What a bacterial gene regulator asks of a small binder

Q: What stands out on this target's surface?
A: Two arginines sit side by side in a loop, and the second can hold an acidic partner through opposite charge. Around them lie a lysine, a tyrosine, and a helix lined with glutamines. The target is a winged helix-turn-helix transcriptional regulator from Sphingomonadales, a member of a family that typically binds DNA, and the sequence shown may be one domain of it.

Target sequence: MSRSFDDEGYLGKRLQDVLALATQQIAQVHAARGLVMPVEGTSTLHALAPGTRRSLTEIARQLGQSHQLIAQRLQRLVQQGLATKTADPNDGRRSEYQLTSLGVEQWEILDHFMDDVAIVNRRLFEEIGCDLVAALDAMAKALKHQDYRSRFAEQFAPERLPTT

Q: What is the binder, and how does it start out?
A: It is a minibinder, a small helical protein.

Starting binder sequence: MTSKQLEQMSDDELRSFLKENFGPKLGERLFKAMKAIMNDIYDDDDVDLLDESFKKKGIKLDL

Structure prediction before any mutation:
Amino acid sequence: MSRSFDDEGYLGKRLQDVLALATQQIAQVHAARGLVMPVEGTSTLHALAPGTRRSLTEIARQLGQSHQLIAQRLQRLVQQGLATKTADPNDGRRSEYQLTSLGVEQWEILDHFMDDVAIVNRRLFEEIGCDLVAALDAMAKALKHQDYRSRFAEQFAPERLPTT
Amino acid sequence: MTSKQLEQMSDDELRSFLKENFGPKLGERLFKAMKAIMNDIYDDDDVDLLDESFKKKGIKLDL
Repeated sequence: MSRSFDDEGYLGKRLQDVLALATQQIAQVHAARGLVMPVEGTSTLHALAPGTRRSLTEIARQLGQSHQLIAQRLQRLVQQGLATKTADPNDGRRSEYQLTSLGVEQWEILDHFMDDVAIVNRRLFEEIGCDLVAALDAMAKALKHQDYRSRFAEQFAPERLPTT
Repeated sequence: MTSKQLEQMSDDELRSFLKENFGPKLGERLFKAMKAIMNDIYDDDDVDLLDESFKKKGIKLDL
């Protein structure tokens, strides 16, 4: 009753709300640009740069995402005719992926759209007085260096008795 | 729990986790599907089975 969602203790909720709002709004622009895959699949499409062949493992490593997530995303791209799955020429049991002609067209639209999003976001960050990407990068680096468990222990250490 | 966290487990830990959460038969099948995917030797059935099973258990596919 006395605590509001504006409190620093609600950081997770506030981040989730902003992400949901931004994701909903970007999806409308994404579709209006003629992109046919959901926003969630765009990084996987982009990792298949035109003229290259990549395995699932290479894409997962590049994106820092699980093999299972990337497998699901690649399956969707193949189902949509944006990518093909072919046998690895060096080991026919393994598979590689590459863009179709339609996939290359989508990749080019996406690559241009990503540049436009960066411009729009830069102006948004100027408006709000905060480079949010820089702030998020700094927070992630800090948490990787010292996690919340450590930060709580440091701030709220158990009673310490003087040695004398 | 996420699929990324599961991939960081040892094979013994992963197999035990899957058998404990899904039972010995399905758990072993899911273990084999995850290993097939991680080795780039998999089919659509492997992906579909994992997606359906993990969704039922609330295991997320991303970090």

In the starting model, the binder's Asp40 forms a salt bridge with the target's Arg94 and hydrogen-bonds to Thr57. The binder's Glu7 reaches His67 and the backbone of Gln68, while its Val47 and Asp51 lie along the target helix that carries Ala71, Gln72 and Gln75. The verdicts on binding below, like the structures behind them, come from structure prediction; none has been measured.

Q: Would the binder be predicted to bind better or worse after Lys4Leu, a mutation in its first helix?
A: Better, by prediction, and the mutation is carried forward. Lys4 hydrogen-bonds to the backbone of the target's Gly64 and rests against Ser66. Leu4 keeps only the contact with Ser66. The contacts alone don't explain the gain; perhaps an uncharged side chain simply suits this spot better.

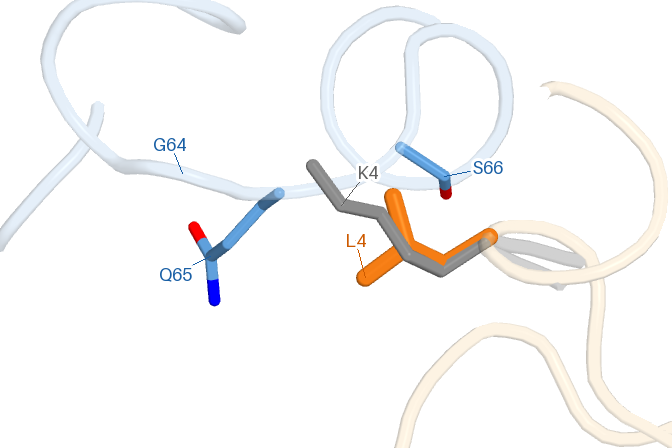
Close-up of Lys4Leu, with the old side chain gray, the new one orange, and the target's Gly64, Gln65 and Ser66 blue. Each close-up shows one of several predicted models, with close polar atoms joined by dashes; only those that persist from model to model count as bonds in the text.

Q: With respect to the target, would you kindly let me know whether the variant with Glu7Asp and Ile41Phe is predicted to improve on the working design?
A: No, a large step backward, so neither mutation is kept. Glu7, in helix 1, hydrogen-bonds to His67 and to the backbone of His67 and Gln68. Ile41, in a loop, lies against Arg93 and Arg94. The prediction no longer settles on a binding position, so there are no new contacts to read. Aspartate keeps the charge but is shorter, which may leave it out of reach; the share due to Phe41 is unknown.

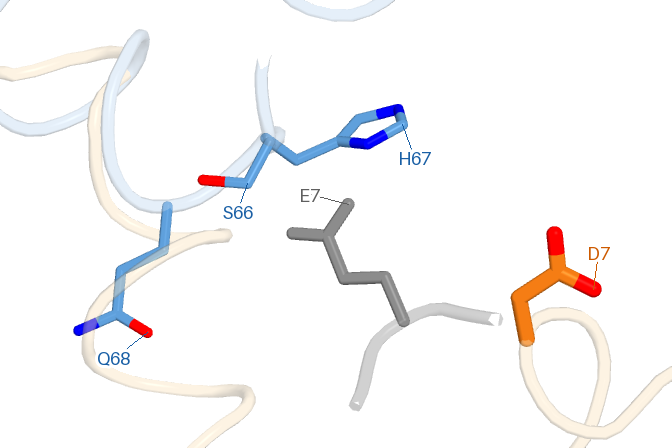
Close-up of Glu7Asp, laid onto the earlier design's pose, with the target's Ser66, His67 and Gln68.

Q: I'm sorry to bother you, but could you say whether Leu4Phe, Glu7Leu, Asp44Asn and Asp62His together are predicted to be a favourable change for binding the target?
A: No, strongly unfavourable, and the working design stands. Before the step, Leu4 touches Ser66, Glu7 holds His67 and Gln68, Asp44 hydrogen-bonds to Gln75, and Asp62 hydrogen-bonds to Ser66 while resting on Leu69. Afterwards the model offers no trustworthy placement. Leucine cannot replace glutamate's hydrogen bonds, a likely part of the loss, but four mutations moved at once and none can be singled out.

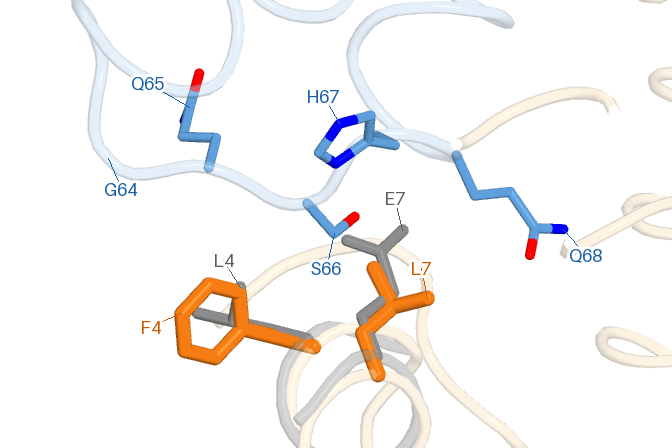
Close-up of Glu7Leu and Leu4Phe, with the target's Gly64, Gln65, Ser66, His67 and Gln68.

Q: Is the Asp40Gln variant predicted to be a weaker or stronger partner for the target?
A: Much weaker, it appears, and here a single mutation is responsible. Asp40 sits in the loop after helix 3, where it pairs with Arg94, hydrogen-bonds to Thr57 and meets Ser95 backbone to backbone. With Gln40 the predicted complex loses its definite arrangement. Glutamine is polar but uncharged, so the likely reason is the lost attraction to Arg94. Asp40 stays.

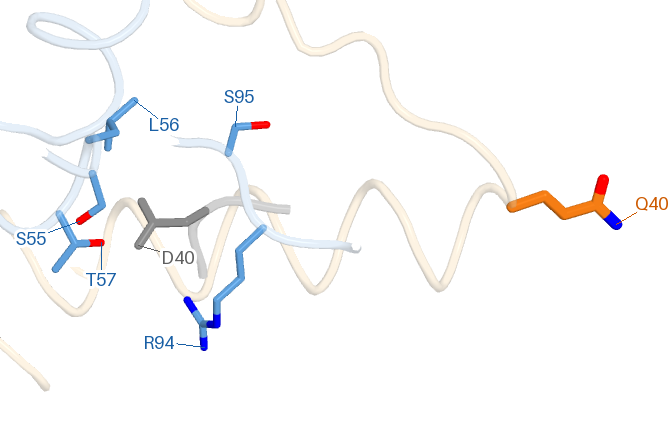
Close-up of Asp40Gln, laid onto the earlier design's pose, with the target's Ser55, Leu56, Thr57, Arg94 and Ser95.

Q: Would the binder be predicted to bind better or worse after Asn39Tyr, at the end of helix 3?
A: Worse, apparently, so Asn39 remains. The one contact listed here, a hydrogen bond from the binder's own backbone to Arg94, is the same before and after. The contacts therefore don't account for the drop, though tyrosine's extra bulk may be awkward at this position.

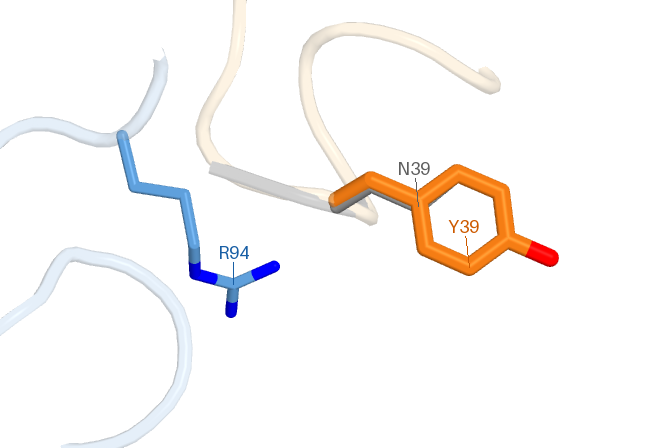
Close-up of Asn39Tyr, with the target's Arg94.

Q: With respect to the target, would you kindly let me know whether the variant with Ser3Phe, Gln5Glu, Asn39Ser and Tyr42Asp is predicted to improve on the working design?
A: Yes, an improvement, and all four mutations are carried forward. Phe3 gives up a hydrogen bond to Gln68 but still lies against it. Position 5 has no steady contact either way, and Ser39 keeps the backbone bond to Arg94. Asp42 lets go of Ala71 yet holds on to Leu56, Lys85 and Tyr97. Nearby, Asp44 gains a salt bridge with Lys85, while Asp51 and Phe54 lose their contacts with Gln68. An acid at 42 may suit the neighbourhood of Lys85, but the gain belongs to the group.

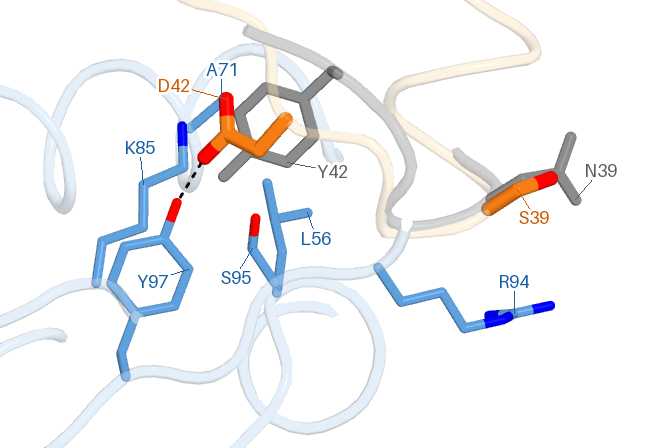
Close-up of Tyr42Asp and Asn39Ser, with the target's Leu56, Ala71, Lys85, Arg94, Ser95 and Tyr97.

Q: I'm sorry to bother you, but could you say whether Lys60Phe is predicted to be a favourable change for binding the target?
A: No, unfavourable, and Lys60 is retained. This loop residue has no steady contact with the target as lysine or as phenylalanine. The differences lie elsewhere: Asp42 gains contact with Tyr97, while Ile37 leaves Leu56 and Met38 loses a backbone hydrogen bond to Thr57. How position 60 would cause these shifts isn't clear from the contacts.

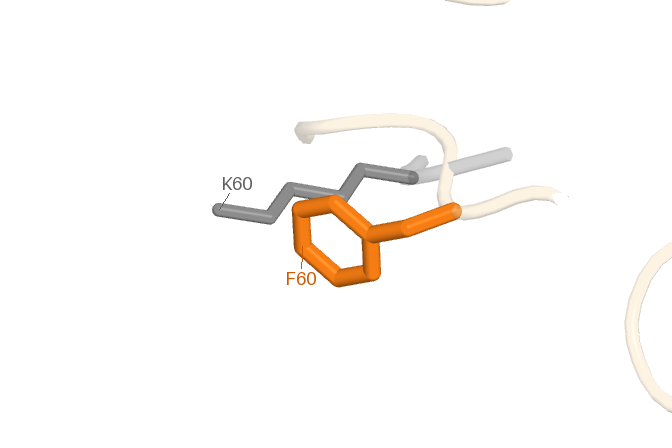
Close-up of Lys60Phe, with no target residue close enough to be drawn.

Q: Is the variant with Phe3Leu, Met38Arg, Val47Leu and Leu50Phe predicted to be a weaker or stronger partner for the target?
A: Weaker, it appears, so none of the four is adopted. Leu3 still touches Gln68 and adds Leu69. Arg38 stays against His67 but loses the backbone bond to Thr57. Leu47 loses its backbone bond to Gln68 and trades Gln72 for Gln75, while Phe50 covers Gln68 as Leu50 did. Glu7 and Asp62 each lose a hydrogen bond too. Those losses fit the result, but the blame can't be divided.

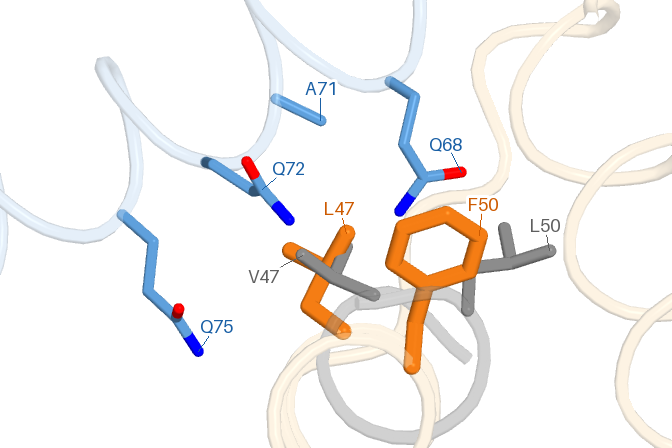
Close-up of Val47Leu and Leu50Phe, with the target's Gln68, Ala71, Gln72 and Gln75.

Q: Would the binder be predicted to bind better or worse after Leu50Phe together with Asp62Lys?
A: Worse, by prediction, and the working design is unchanged. Position 50 again keeps its contact with Gln68. Asp62, in the loop near the binder's end, hydrogen-bonds to Ser66 and rests on Leu69; Lys62 has no steady contact at all. Glu7, Ile37 and Met38 also lose contacts. The loss of Asp62's bonds is a plausible cause, though Phe50 came along with it.

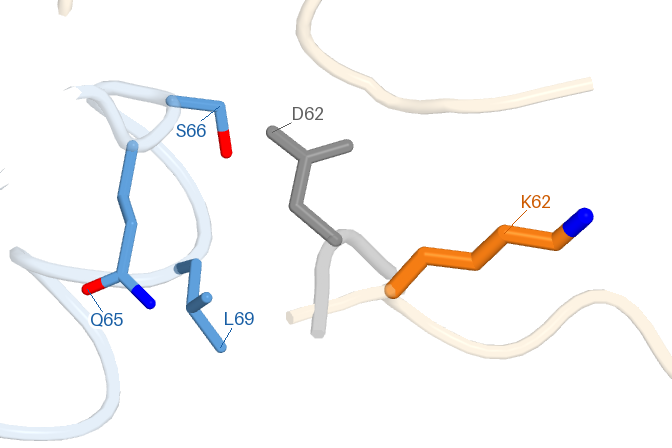
Close-up of Asp62Lys, with the target's Gln65, Ser66 and Leu69.

Q: With respect to the target, would you kindly let me know whether the variant with Asp43Ser and Lys60Phe is predicted to improve on the working design?
A: Yes, an improvement, and both mutations are carried forward. Position 43, in the loop before helix 4, only grazes Lys85 before and after, and Phe60 still touches nothing steadily. Asp42 gains contact with Tyr97 and Asp44 a hydrogen bond to Gln75, while Ile37 loses Leu56. Since Lys60Phe alone is predicted to hurt, Ser43 seems to make the difference in this pairing, but Asp43Ser has not been tested by itself.

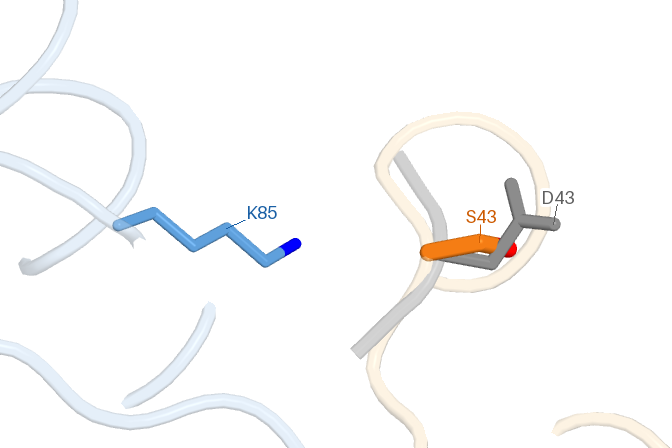
Close-up of Asp43Ser, with the target's Lys85.

Q: I'm sorry to bother you, but could you say whether Val47Tyr is predicted to be a favourable change for binding the target?
A: No, strongly unfavourable, and Val47 stays. It sits in helix 4, against Ala71 and Gln72, with a backbone hydrogen bond to Gln68. With tyrosine there, no convincing pose emerges. The likely reason is size: a large ring has to fit where a small side chain sat close to the target helix.

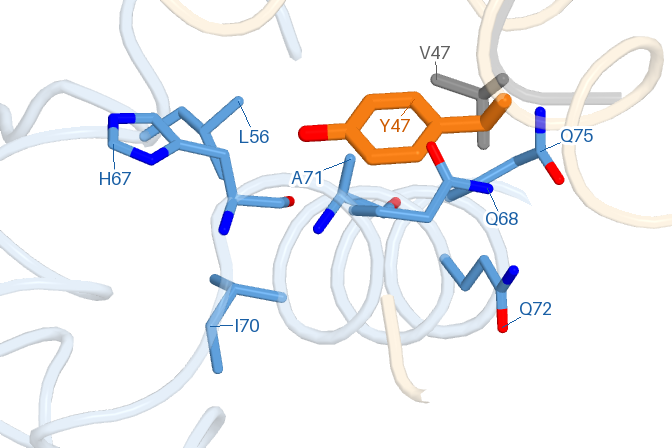
Close-up of Val47Tyr, laid onto the earlier design's pose, with the target's Leu56, His67, Gln68, Ile70, Ala71, Gln72 and Gln75.

Q: Is the variant with Met38Lys, Ile41Gln, Asp42Ile and Val47Ser predicted to be a weaker or stronger partner for the target?
A: Much weaker, it appears, and all four are dropped. Lys38 still meets His67, and Gln41 still meets Arg93 and Arg94. Ile42 keeps Leu56 and the backbone bond to Lys85 but loses Ser95 and Tyr97. Ser47 gives up its packing on Ala71 and Gln72 for hydrogen bonds to Gln68 and Gln72. Isoleucine cannot make Asp42's side-chain hydrogen bonds, which may contribute, but the mutations are not separated.

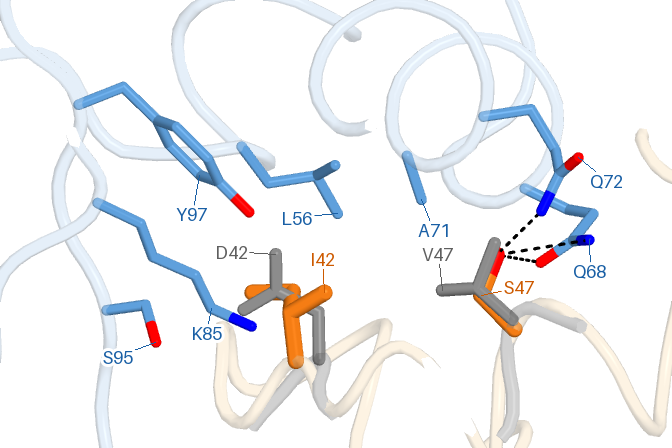
Close-up of Asp42Ile and Val47Ser, with the target's Leu56, Gln68, Ala71, Gln72, Lys85, Ser95 and Tyr97.

Q: Would the binder be predicted to bind better or worse after Phe3Leu alone?
A: Worse, apparently, so Phe3 is kept. Both side chains rest on Gln68, so the kind of contact is unchanged. What goes is the aromatic ring, whose broad, flat face may cover the glutamine better.

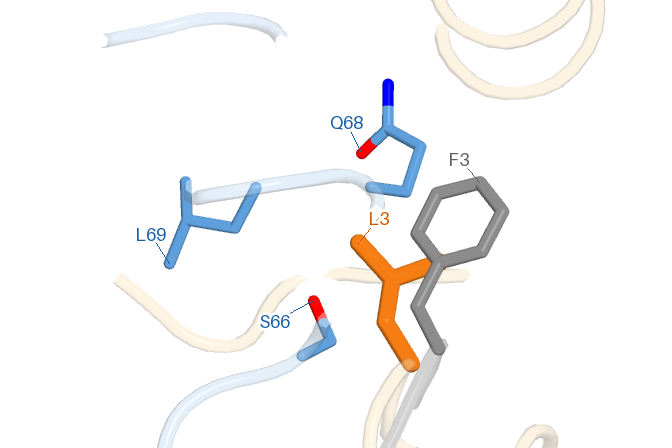
Close-up of Phe3Leu, with the target's Ser66, Gln68 and Leu69.

Q: With respect to the target, would you kindly let me know whether the variant with Leu4Ala, Ser39Thr, Asp40Tyr and Asp42Leu is predicted to improve on the working design?
A: No, a large step backward, and the working design holds. It loses Leu4's contact with Ser66, Asp40's salt bridge with Arg94, and Asp42's bonds to Ser95 and Tyr97, with no dependable pose in their place. Tyrosine at 40 carries no charge to offer Arg94, a probable contributor, though the step doesn't isolate it.

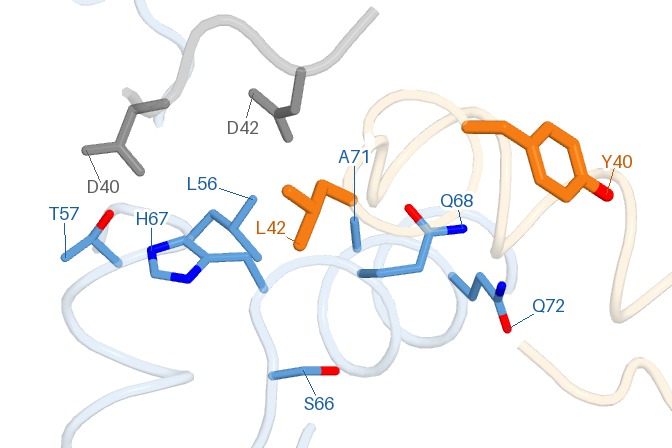
Close-up of Asp40Tyr and Asp42Leu, laid onto the earlier design's pose, with the target's Leu56, Thr57, Ser66, His67, Gln68, Ala71 and Gln72.

Q: I'm sorry to bother you, but could you say whether Glu7Arg with Leu50Pro is predicted to be a favourable change for binding the target?
A: No, strongly unfavourable, and neither is taken up. Glu7 bonds to His67 and Gln68, and Leu50 covers Gln68 from helix 4. The model finds no reliable way to dock the altered binder. Proline tends to disrupt helices, so Pro50 may do harm whatever Arg7 does; the two effects can't be told apart.

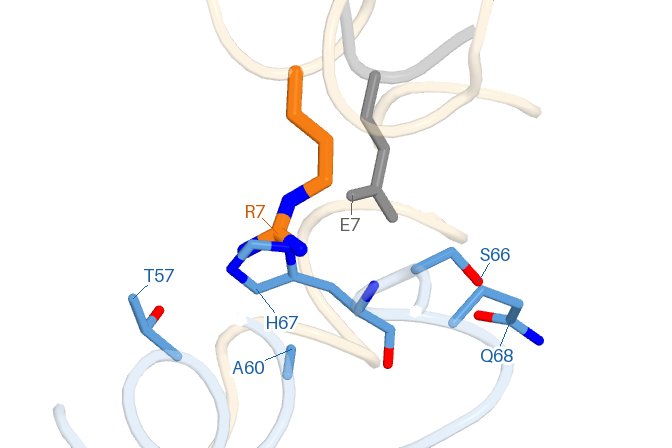
Close-up of Glu7Arg, laid onto the earlier design's pose, with the target's Thr57, Ala60, Ser66, His67 and Gln68.

Q: Is the Ser43Ala variant predicted to be a weaker or stronger partner for the target?
A: Much weaker, it appears, and Ser43 remains. Ala43 loses the light touch on Lys85. Next door, Asp42 gains a salt bridge with Lys85 but loses Leu56, Ser95 and its backbone bond to Lys85. Only a hydroxyl group has been removed, so that small polar group may help hold the loop in place.

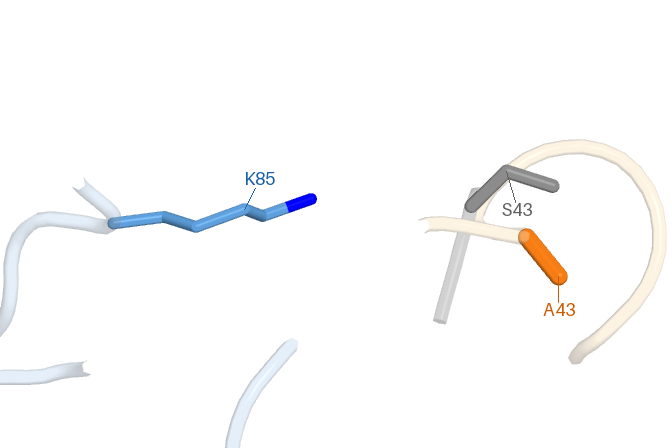
Close-up of Ser43Ala, with the target's Lys85.

Q: Would the binder be predicted to bind better or worse after Glu7Lys together with Asp40Glu?
A: Far worse, by prediction, so both acids stay as they were. Lys7 reverses the charge beside His67 and Gln68, while Glu40 keeps its charge on a longer side chain. No firm pose survives. Extra length at 40 may disturb the close fit around Thr57 and Arg94, but the fault could equally lie at position 7.

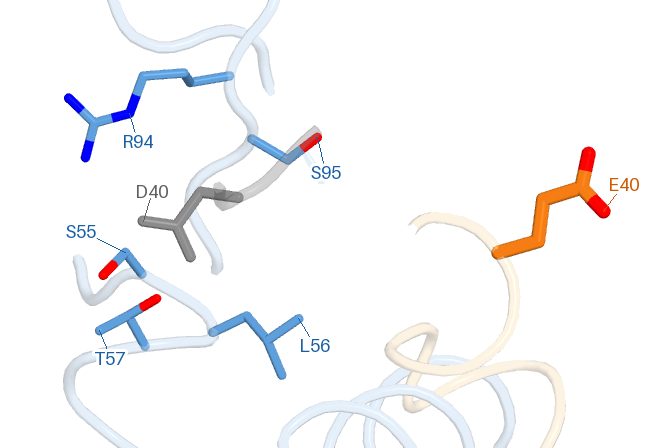
Close-up of Asp40Glu, laid onto the earlier design's pose, with the target's Ser55, Leu56, Thr57, Arg94 and Ser95.

Q: With respect to the target, would you kindly let me know whether the variant with Ser39Asp and Asp62Tyr is predicted to improve on the working design?
A: No, a step backward, and the working design is kept. Asp39 gains a salt bridge with Arg94, but Asp40 loses its own. Tyr62 rests on Leu69 and gives up the hydrogen bond to Ser66. Two neighbouring acids may be competing for one arginine, which would bring little net gain.

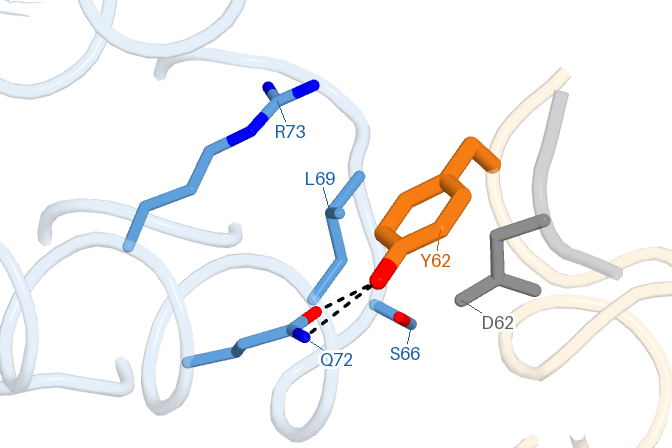
Close-up of Asp62Tyr, with the target's Ser66, Leu69, Gln72 and Arg73.

Q: I'm sorry to bother you, but could you say whether Phe3Ile is predicted to be a favourable change for binding the target?
A: No, unfavourable, and Phe3 stays. Ile3 still touches Gln68 and even adds Ser66, so a longer list of contacts doesn't bring a better prediction. As with leucine, the missing aromatic ring is the likeliest reason.

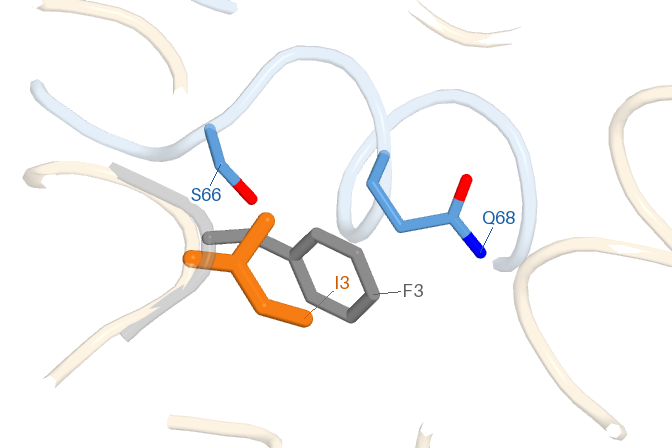
Close-up of Phe3Ile, with the target's Ser66 and Gln68.

Q: Which design is the overall best?
A: It is the one formed when Asp43Ser and Lys60Phe joined Lys4Leu, Ser3Phe, Gln5Glu, Asn39Ser and Tyr42Asp. It is predicted to bind far better than the starting design, with a confident modelled interface.

Final binder sequence: MTFLELEQMSDDELRSFLKENFGPKLGERLFKAMKAIMSDIDSDDDVDLLDESFKKKGIFLDL

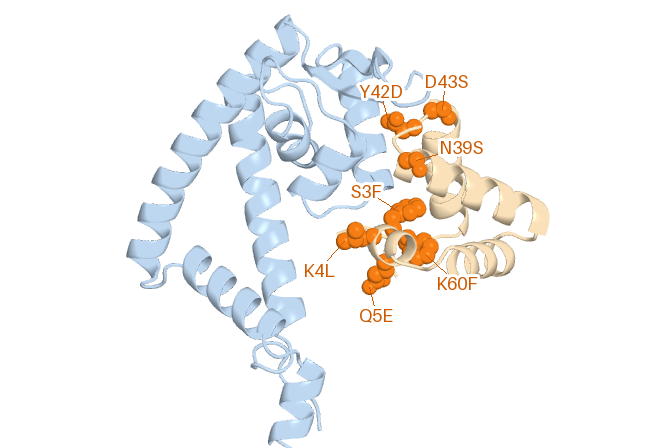
The whole final complex, target pale blue and binder pale orange, with the side chains that differ from the start as orange spheres.

Q: So what does this target want from a binder?
A: The predictions favor an aspartate at position 40, facing Arg94 and Thr57. Glutamine alone is predicted to ruin it, and glutamate and tyrosine fail in company. They also favor glutamate at 7, beside His67 and Gln68, although every replacement there came with other mutations.

Against the glutamine-lined helix, they favor a phenylalanine at 3, ahead of leucine or isoleucine, and a compact valine at 47, where tyrosine is strongly disfavored. Leucine at 4 is preferred to lysine. Leucine at 50 and aspartate at 62 look worth keeping, with less certainty, since their replacements were never tested alone.

Near Lys85, Ser95 and Tyr97, aspartate at 42 belongs to a favorable group, and greasy replacements appear only in failing ones. Serine at 43 is strongly preferred to alanine, while phenylalanine at 60 is favored only alongside that serine. What to avoid, on these predictions, is removing the charge at 40, placing bulk at 47, or adding a second acid at 39 in the hope of a stronger grip on Arg94.